User: The target is TusB, a subunit of a bacterial sulfurtransferase complex: MKVLHIIKKTNDTYAWEAALRQREKKDGQVLVLLLHDAVLASGPVDADGVFACRDDVAARGVKTKAQLVGYEEIVKMLLEADSVVCW
The starting binder is this nanobody: QVQLVESGGGSVQAGGSLRLSCAASGTTDSIAQMGWFRQAPGKEREGVAALLVLFGSTYYADSVKGRFTVSLDNAKNTVYLQMNSLKPEDTALYYCAATTNYRRDQLNDANYDYWGQGTQVTVSA

This is the structural model for those sequences.
């Protein structure tokens, strides 16, 4: 089962906790995609399976340790997911 | 469960080419990353090349960049390692590996759960 968590807010600790807890269970592929202001996140952006939108990072002029993905990669993430959880 | 079977190893002269294949079977739709690793006699196993299945992104050890190419045939669930301009120092037992989750350190063998038995590559001067 492939799950995509989309986080859009900078300090959404509930979303982070839910997504990382699901990753720890290891019962499928769990990815986290940071969009909008979430790319400014103070959470574990350098954890496995965490990606940030390249355009949103560039638009905000920030530096991040998160692995960057563009439009093509994001579309692939959406198409391959069995479940998409938007926070 | 994922099973991996390597093939294509052999002996070649320096400057030659080989193509390794790794056929995956079992729950192959769960595979997130595939990689090639090698171990020379008396040395530690090292990462050679890796591929992220979803994105098609590839990663290479510096020692093989420009000479080796990893690729995936999704229809056949087979990953390939094209090795060109081979050198005697490329002599090693080559392993195919897979994992069901995305890892940031793609050439770290600790991040891979499934392994093949290995195929020998020997490059003579």
């Amino acid at each position: 089962m492939k799950v995509l968590h989309i986080i859009k807010k900078t300090n959404d600790t509930y979303a982070w906790e839910a997504a990382l807890r699901q990753r720890e269970k290891k019962d499928g592929q769990v990815l986290v995609l940071l969009l909008h202001d979430a790319v400014l996140a103070s959470g574990p952006v350098d954890a496995d399976g965490v990606f940030a939108c390249r355009d949103d990072v560039a638009a905000r002029g920030v530096k991040t340790k998160a692995q960057l993905v563009g439009y093509e990669e994001i579309v692939k993430m959406l198409l391959e997911a069995d479940s998409v959880v938007c926070w | 469960q994922v099973q991996l079977v390597e093939s294509g190893g052999g002996s070649v002269q320096a400057g030659g080419s080989l193509r390794l294949s790794c056929a995956a079977s079992g729950t192959t739709d769960s595979i997130a990353q595939m990689g090639w690793f090698r171990q020379a006699p008396g040395k530690e196993r090292e990462g050679v090349a890796a591929l992220l299945v979803l994105f098609g992104s590839t990663y290479y050890a510096d020692s093989v960049k420009g000479r080796f190419t990893v690729s995936l045939d999704n229809a056949k669930n087979t990953v390939y390692l094209q090795m060109n301009s081979l050198k005697p120092e490329d002599t090693a037992l080559y392993y195919c590996a897979a994992t069901t989750n995305y890892r940031r350190d793609q050439l770290n063998d600790a991040n891979y759960d499934y392994w093949g038995q290995g195929t020998q590559v020997t490059v003579s001067a």
How does it sit on the target?

Reply: It uses mainly CDR2 and CDR3, with residues numbered sequentially along each chain rather than by an antibody scheme. In CDR2, Leu54 lies against the target's helical Lys76, Met77 and Glu80. Phe55 touches the target's Phe51, Glu73 and Met77, and its backbone hydrogen-bonds to Lys76.

In CDR3, Asn101 hydrogen-bonds to the target's Arg23, Tyr102 rests on its Leu31, and Arg103 forms a salt bridge with its Asp48. Arg104 lies along the target's Asp46, hydrogen-bonds to the backbone of Asp46 and Lys65, and uses its own backbone to bond to Asp48.

All structures and binding changes here are computed, and none is confirmed by measurement.

User: What does glycine in place of Arg104 do?

Reply: It is predicted to destabilize the complex severely. Glycine has no side chain to reach the backbone of the target's Asp46 and Lys65, and the mutant has no dependable pose. Added loop flexibility may contribute too. The starting design remains the current lead.

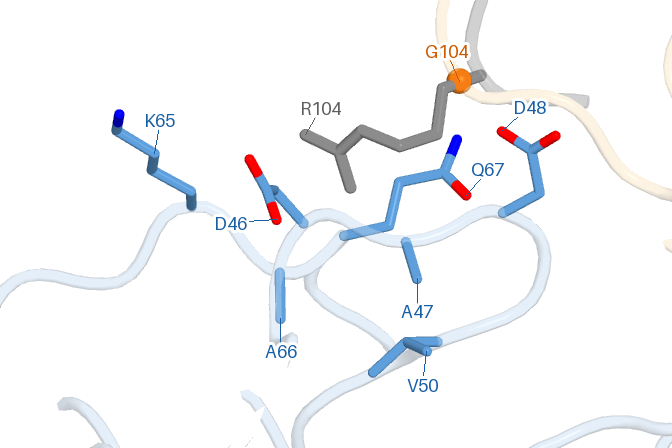
Glycine in place of Arg104 near Asp46, Asp48 and Lys65, with the old side chain gray, the new residue orange and target residues blue. Only one of the repeated predictions is pictured each time, with dashes for its possible hydrogen bonds; the discussion ignores those that don't recur across predictions.

User: And arginine in place of Tyr102?

Reply: Predicted binding is greatly reduced, so the mutation is dropped. Tyrosine's ring covers the target's Leu31, a nonpolar strand residue that probably makes a poor partner for a flexible, charged side chain. The mutant cannot be placed reliably.

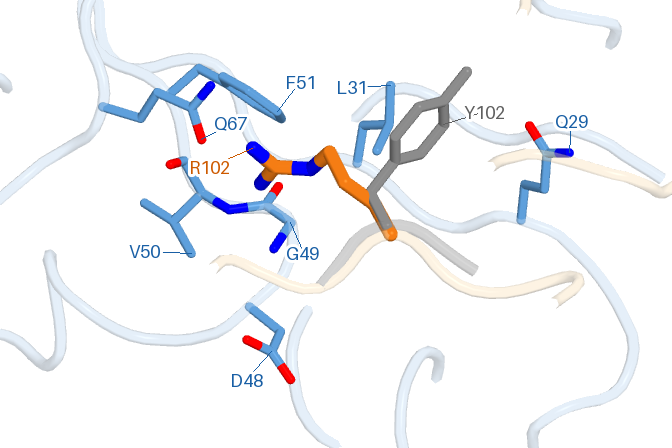
Arginine in place of Tyr102, laid onto the earlier pose near target Leu31 and Phe51.

User: What about proline in place of Leu52, arginine in place of Phe55 and valine in place of Arg104, all together?

Reply: The trio is predicted to destabilize the complex badly and is discarded. Leu52 has no steady target contact, but the other mutations remove the ring beside the target's Phe51 and the side chain that bonds to its Asp46 and Lys65. No trustworthy pose emerges, and the blame cannot be divided.

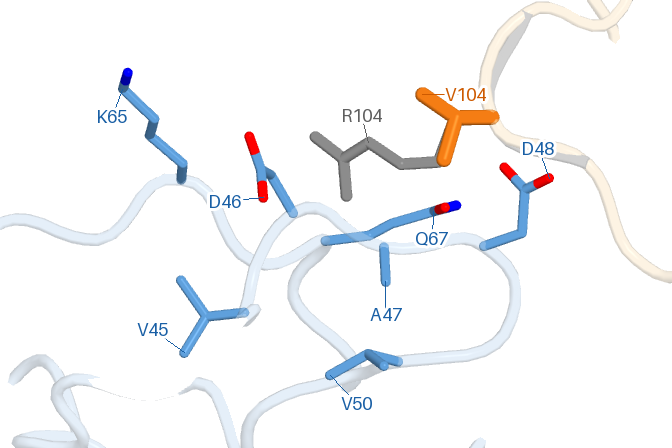
Valine in place of Arg104, laid onto the earlier pose near target Asp46, Asp48 and Lys65.

User: How does leucine in place of Phe55 fare?

Reply: Predicted binding is reduced, and phenylalanine stays. Leucine is also nonpolar, but it may lack the broad, flat surface needed to span the target's Phe51, Glu73 and Met77. Its own contacts are unclear because the pose is uncertain.

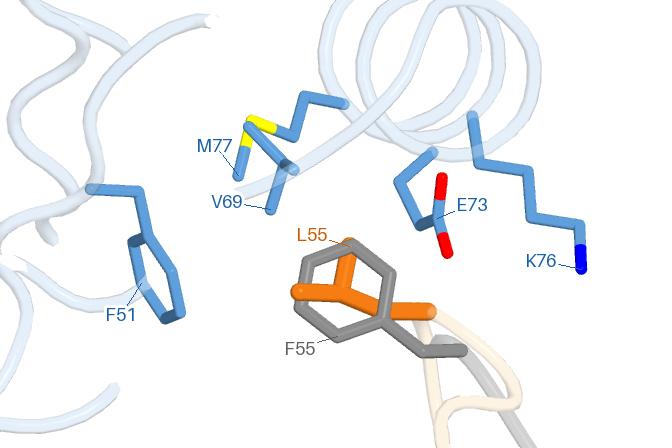
Leucine in place of Phe55 beside target Phe51, Glu73 and Met77.

User: What happens with methionine in place of Arg104?

Reply: It is predicted to destabilize the complex strongly, so the current lead stands. Methionine offers length but cannot donate side-chain hydrogen bonds to the target's backbone at Asp46 and Lys65. With no reliable pose resulting, length alone seems insufficient.

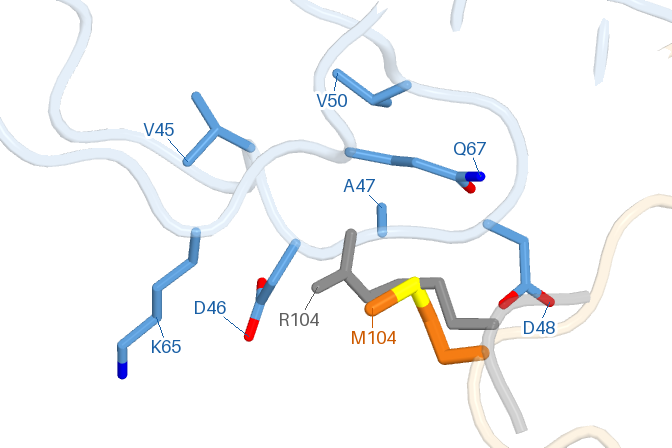
Methionine in place of Arg104 near target Asp46, Asp48 and Lys65.

User: And glutamine in place of Asn101?

Reply: Predicted binding is improved, and this mutant becomes the current lead. Asparagine hydrogen-bonds to the target's Arg23, whereas glutamine, one carbon longer, bonds to the backbone of its Gly28. The binder's Arg104 also gains contact with the target's Ala47. The extra reach may let the amide find a better partner.

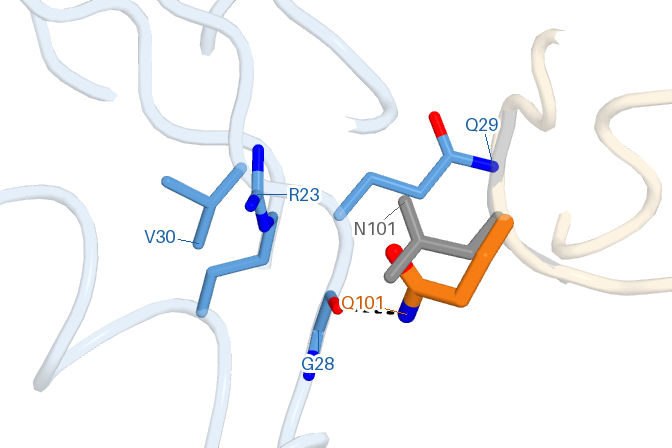
Glutamine in place of Asn101 near target Arg23 and Gly28.

User: What about combining glutamine in place of Asp29, aspartate in place of Leu54 and threonine in place of Arg103?

Reply: Predicted binding is sharply reduced, and none is kept. In the current lead, Asp29 bonds through its backbone to the target's Lys2, Leu54 touches its Lys76, Met77 and Glu80, and Arg103 pairs with its Asp48. The mutant's pose is unresolved. A negative charge beside Met77 and Glu80 is plausibly costly, though that mutation is not isolated.

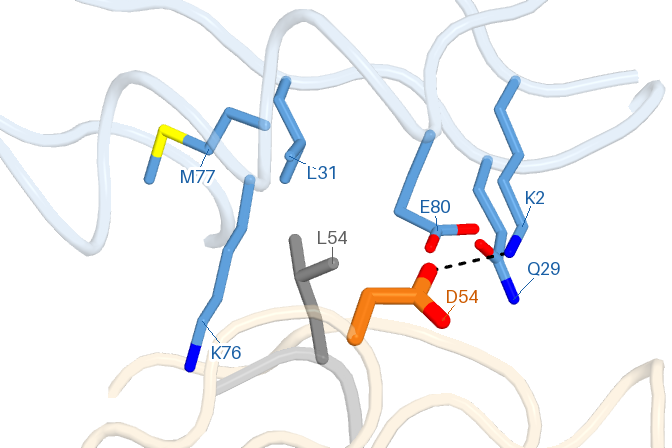
Aspartate in place of Leu54 near target Lys76, Met77 and Glu80.

User: How about histidine in place of Phe55?

Reply: This is predicted to destabilize the complex considerably and is set aside. In the current lead, phenylalanine fits among the target's Phe51, Val69, Glu73 and Met77. Histidine's smaller, polar ring probably suits this largely nonpolar patch poorly, and no convincing pose is found.

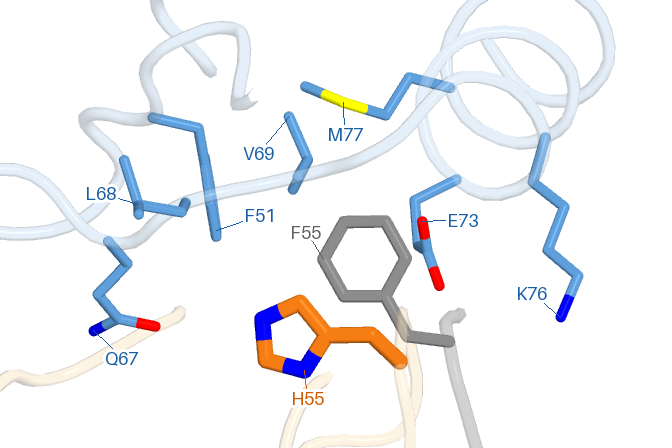
Histidine in place of Phe55 beside target Phe51, Val69, Glu73 and Met77.

User: What does glycine in place of Ala110 do?

Reply: Predicted binding is essentially unchanged. Neither residue makes steady target contact at this CDR3 position, so the methyl group appears to matter little. The current lead keeps alanine.

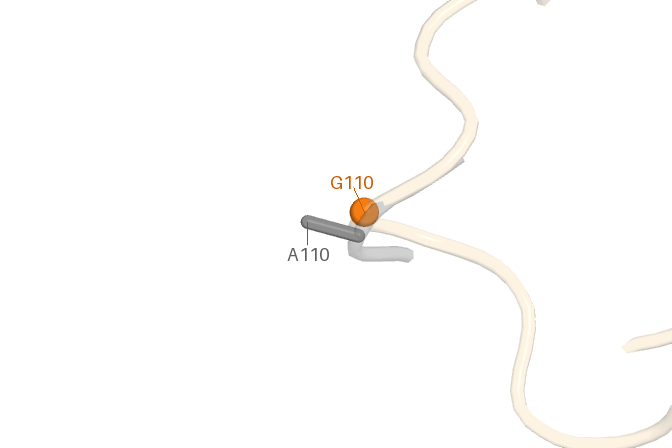
Glycine in place of Ala110, with no target residue close enough to draw.

User: And glutamate in place of Arg104?

Reply: The mutation is predicted to destabilize the complex and is not kept. Glutamate still touches the target's Asp46 and Ala47 and retains the backbone bond to Asp48, while the binder's Tyr102 gains contact with the target's Phe51. However, the bonds to the Asp46 and Lys65 backbone and the contact with Gln67 disappear, and a negative charge now sits near Asp48.

The lost bonds are the likelier common cause, since glycine and methionine cannot make them either. The contacts do not explain why glutamate costs less than those two.

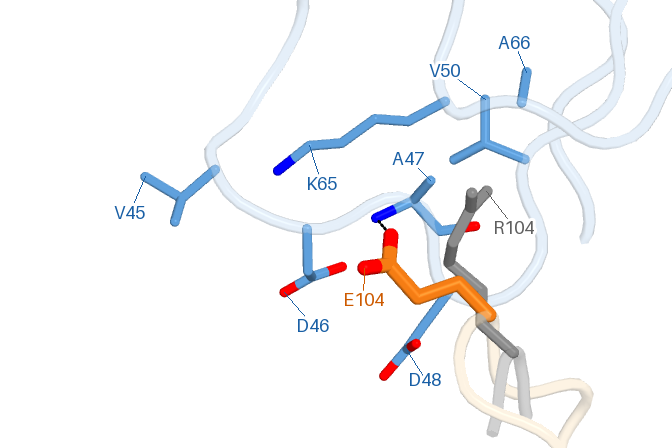
Glutamate in place of Arg104 near target Asp46, Ala47, Asp48 and Lys65.

User: What about phenylalanine in place of Tyr102?

Reply: Predicted binding stays about the same, and tyrosine is retained. Phenylalanine keeps the contact with the target's Leu31 and adds a bond from its backbone to the target's Arg23, though the binder's Arg103 now lies near that like charge. Given the arginine result, the ring seems more important than the hydroxyl.

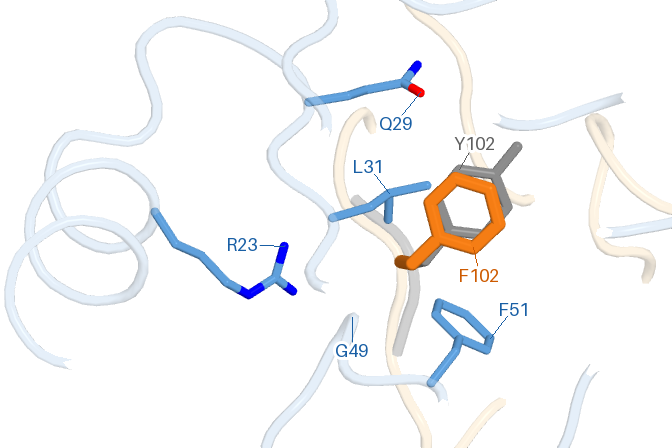
Phenylalanine in place of Tyr102 near target Arg23 and Leu31.

User: How does leucine in place of Arg104 fare?

Reply: Predicted binding is heavily reduced, so arginine stays. Leucine cannot reproduce the hydrogen bonds to the target's Asp46 and Lys65 backbone, and the mutant lacks a well-defined pose. This loop region appears to need more than nonpolar bulk.

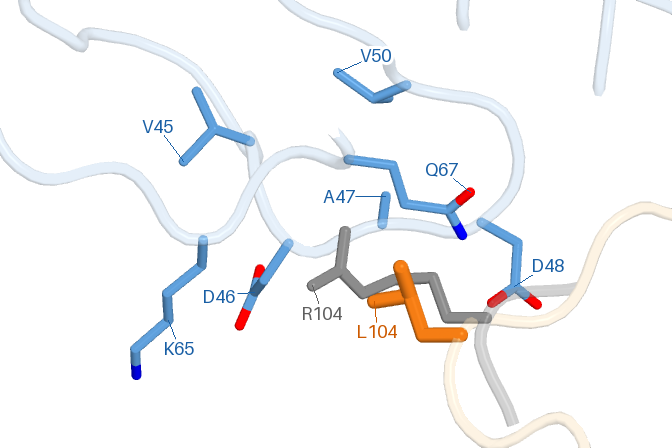
Leucine in place of Arg104 near target Asp46, Asp48 and Lys65.

User: And phenylalanine in place of Arg103?

Reply: It is predicted to stabilize the complex and joins Gln101 in the current lead. The salt bridge to the target's Asp48 goes, but the ring still lies against that residue. The binder's Gln101 now touches and hydrogen-bonds to the target's Arg23, and the backbone of Tyr102 bonds to it too. Removing a positive charge may let CDR3 settle closer to Arg23, outweighing the lost salt bridge.

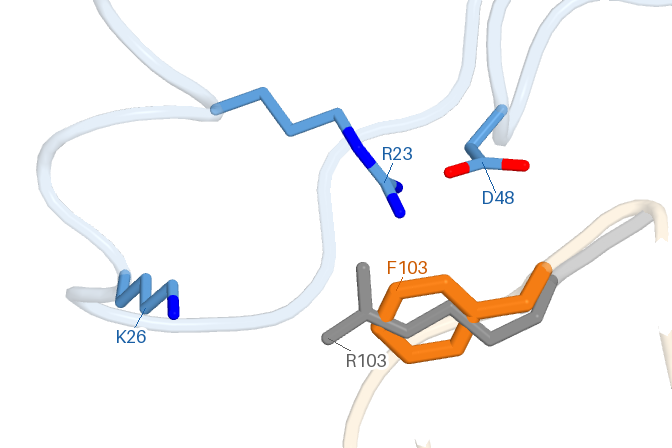
Phenylalanine in place of Arg103 near target Arg23, Lys26 and Asp48.

User: What happens with lysine in place of Phe55?

Reply: Predicted binding is much reduced, and the mutant is dropped. Lysine bonds to the backbone of the target's Leu68 but gives up the ring's contacts and the bond to Lys76. The binder's Leu54 shifts from the target's Lys76 and Glu80 toward Phe51 and Glu73. Tyr102 gains contact with the target's Gln29, while Ser30 loses its bond there. The ring apparently keeps CDR2 in position.

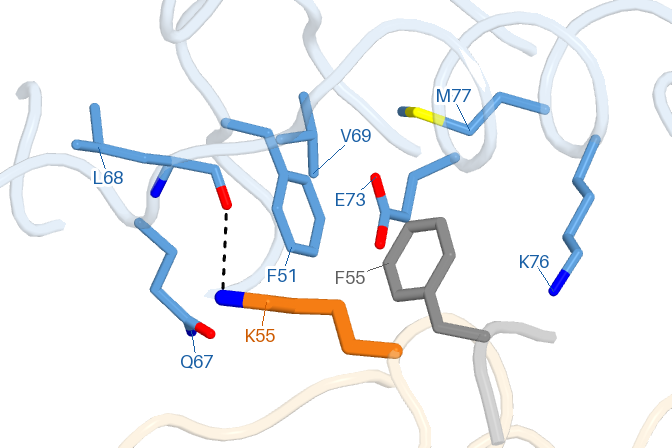
Lysine in place of Phe55 near target Phe51, Leu68, Glu73 and Met77.

User: What about phenylalanine in place of Leu52?

Reply: This one is predicted to stabilize the complex and is carried into the current lead. Neither side chain makes steady target contact, so the effect is probably indirect. The binder's Ala32 now meets the target's Gln29, Ser30 loses its bond to that residue, and Gln101 gains bonds to the target's backbone at Arg23 and Val30. The larger ring may adjust how the loops sit.

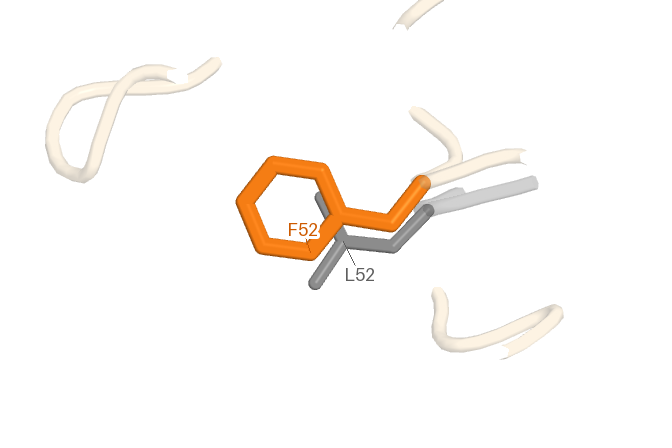
Phenylalanine in place of Leu52, with no target residue close enough to draw.

User: And glutamine in place of Ile31, leucine in place of Gln33 and leucine in place of Met34 together?

Reply: Predicted binding is improved, and the current lead takes all three. None of these CDR1 positions steadily touches the target before or after, so contacts do not explain the gain. A change in loop shape is possible, but no single mutation can be credited.

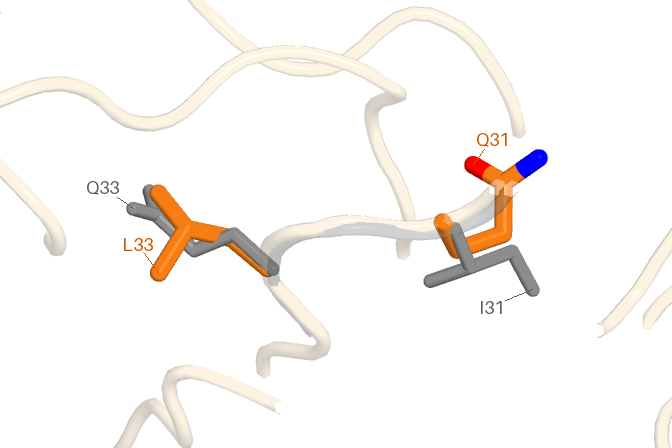
Glutamine in place of Ile31 and leucine in place of Gln33, with no target residue close enough to draw.

User: How does phenylalanine in place of Leu54 fare?

Reply: It is predicted to destabilize the complex substantially, so leucine stays. The ring keeps the target's Met77 and Glu80 and reaches its Lys2, Gln29 and Leu31, but leaves Lys76. The binder's Gln101 also loses its bond to the target's Arg23 backbone. Despite the wider contact, the extra bulk may disturb the fit.

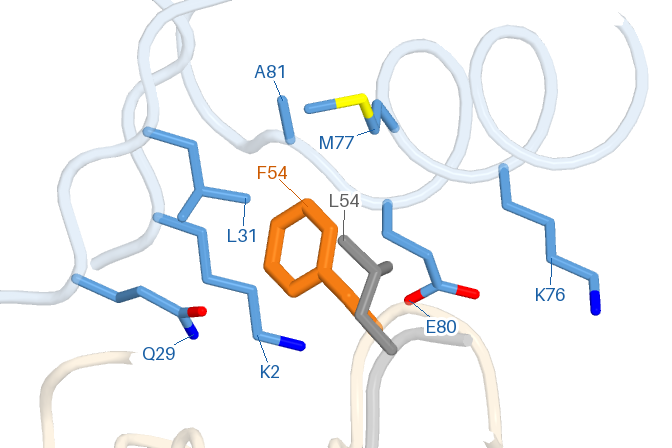
Phenylalanine in place of Leu54 among target Lys2, Gln29, Leu31, Lys76, Met77 and Glu80.

User: What about valine in place of Phe52, alanine in place of Leu54 and serine in place of Thr100?

Reply: Predicted binding is greatly reduced, and the current lead is retained. Valine loses the ring's faint contact with the target's Gln29, Leu31 and Phe51. Alanine loses the target's Met77 and only grazes Lys76 and Glu80, while serine, like threonine, just brushes its Gly28 and Gln29.

The binder's Asp29 and Tyr102 gain contacts with the target's Lys2 and Gly49, respectively, but Gln101 loses its bond to the Arg23 backbone. Shrinking the CDR2 side chains is a plausible cause, though the effects cannot be separated.

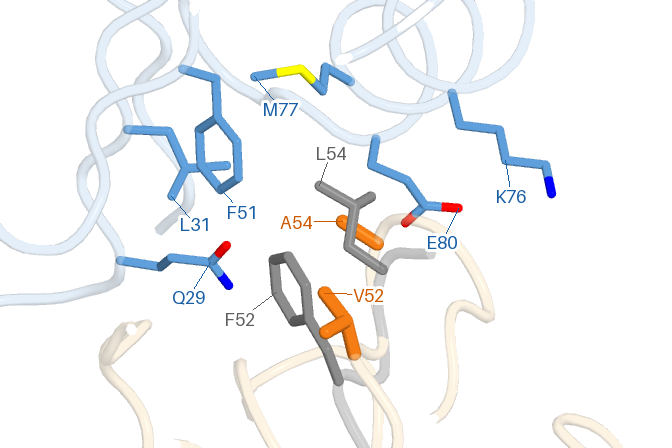
Alanine in place of Leu54 and valine in place of Phe52 near target Leu31, Phe51, Lys76, Met77 and Glu80.

User: Which design comes out best overall?

Reply: The one carrying Gln31, Leu33, Leu34, Phe52, Gln101 and Phe103: QVQLVESGGGSVQAGGSLRLSCAASGTTDSQALLGWFRQAPGKEREGVAALFVLFGSTYYADSVKGRFTVSLDNAKNTVYLQMNSLKPEDTALYYCAATTQYFRDQLNDANYDYWGQGTQVTVSA
Its predicted binding is greatly improved over the start, and its interface is modelled with confidence.

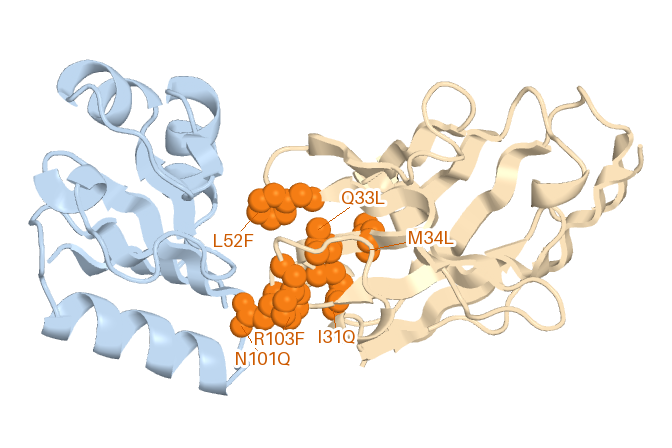
The final complex, with the target pale blue, the binder pale orange and side chains that differ from the start as orange spheres.

User: So what does this target want from a binder?

Reply: In CDR2, the predictions favor phenylalanine at 55 against the target's Phe51, Val69, Glu73 and Met77, and a medium nonpolar leucine at 54 against its Lys76, Met77 and Glu80.

In CDR3, they favor glutamine at 101, which reaches the target's Arg23 and the backbone of Gly28 and Val30. Position 102 suits an aromatic ring, with tyrosine in the final design meeting the target's Phe51 and hydrogen-bonding to its Gln67. At 103, phenylalanine is preferred to arginine despite the target's nearby Asp48, whereas 104 calls for arginine, bonding to the target's backbone at Asp46 and Lys65. Behind these contacts, Phe52 and the combined CDR1 mutations appear to help indirectly.

The predictions argue against replacing Arg104, putting arginine at 102, giving 55 a smaller, polar or charged side chain, and enlarging 54 to phenylalanine.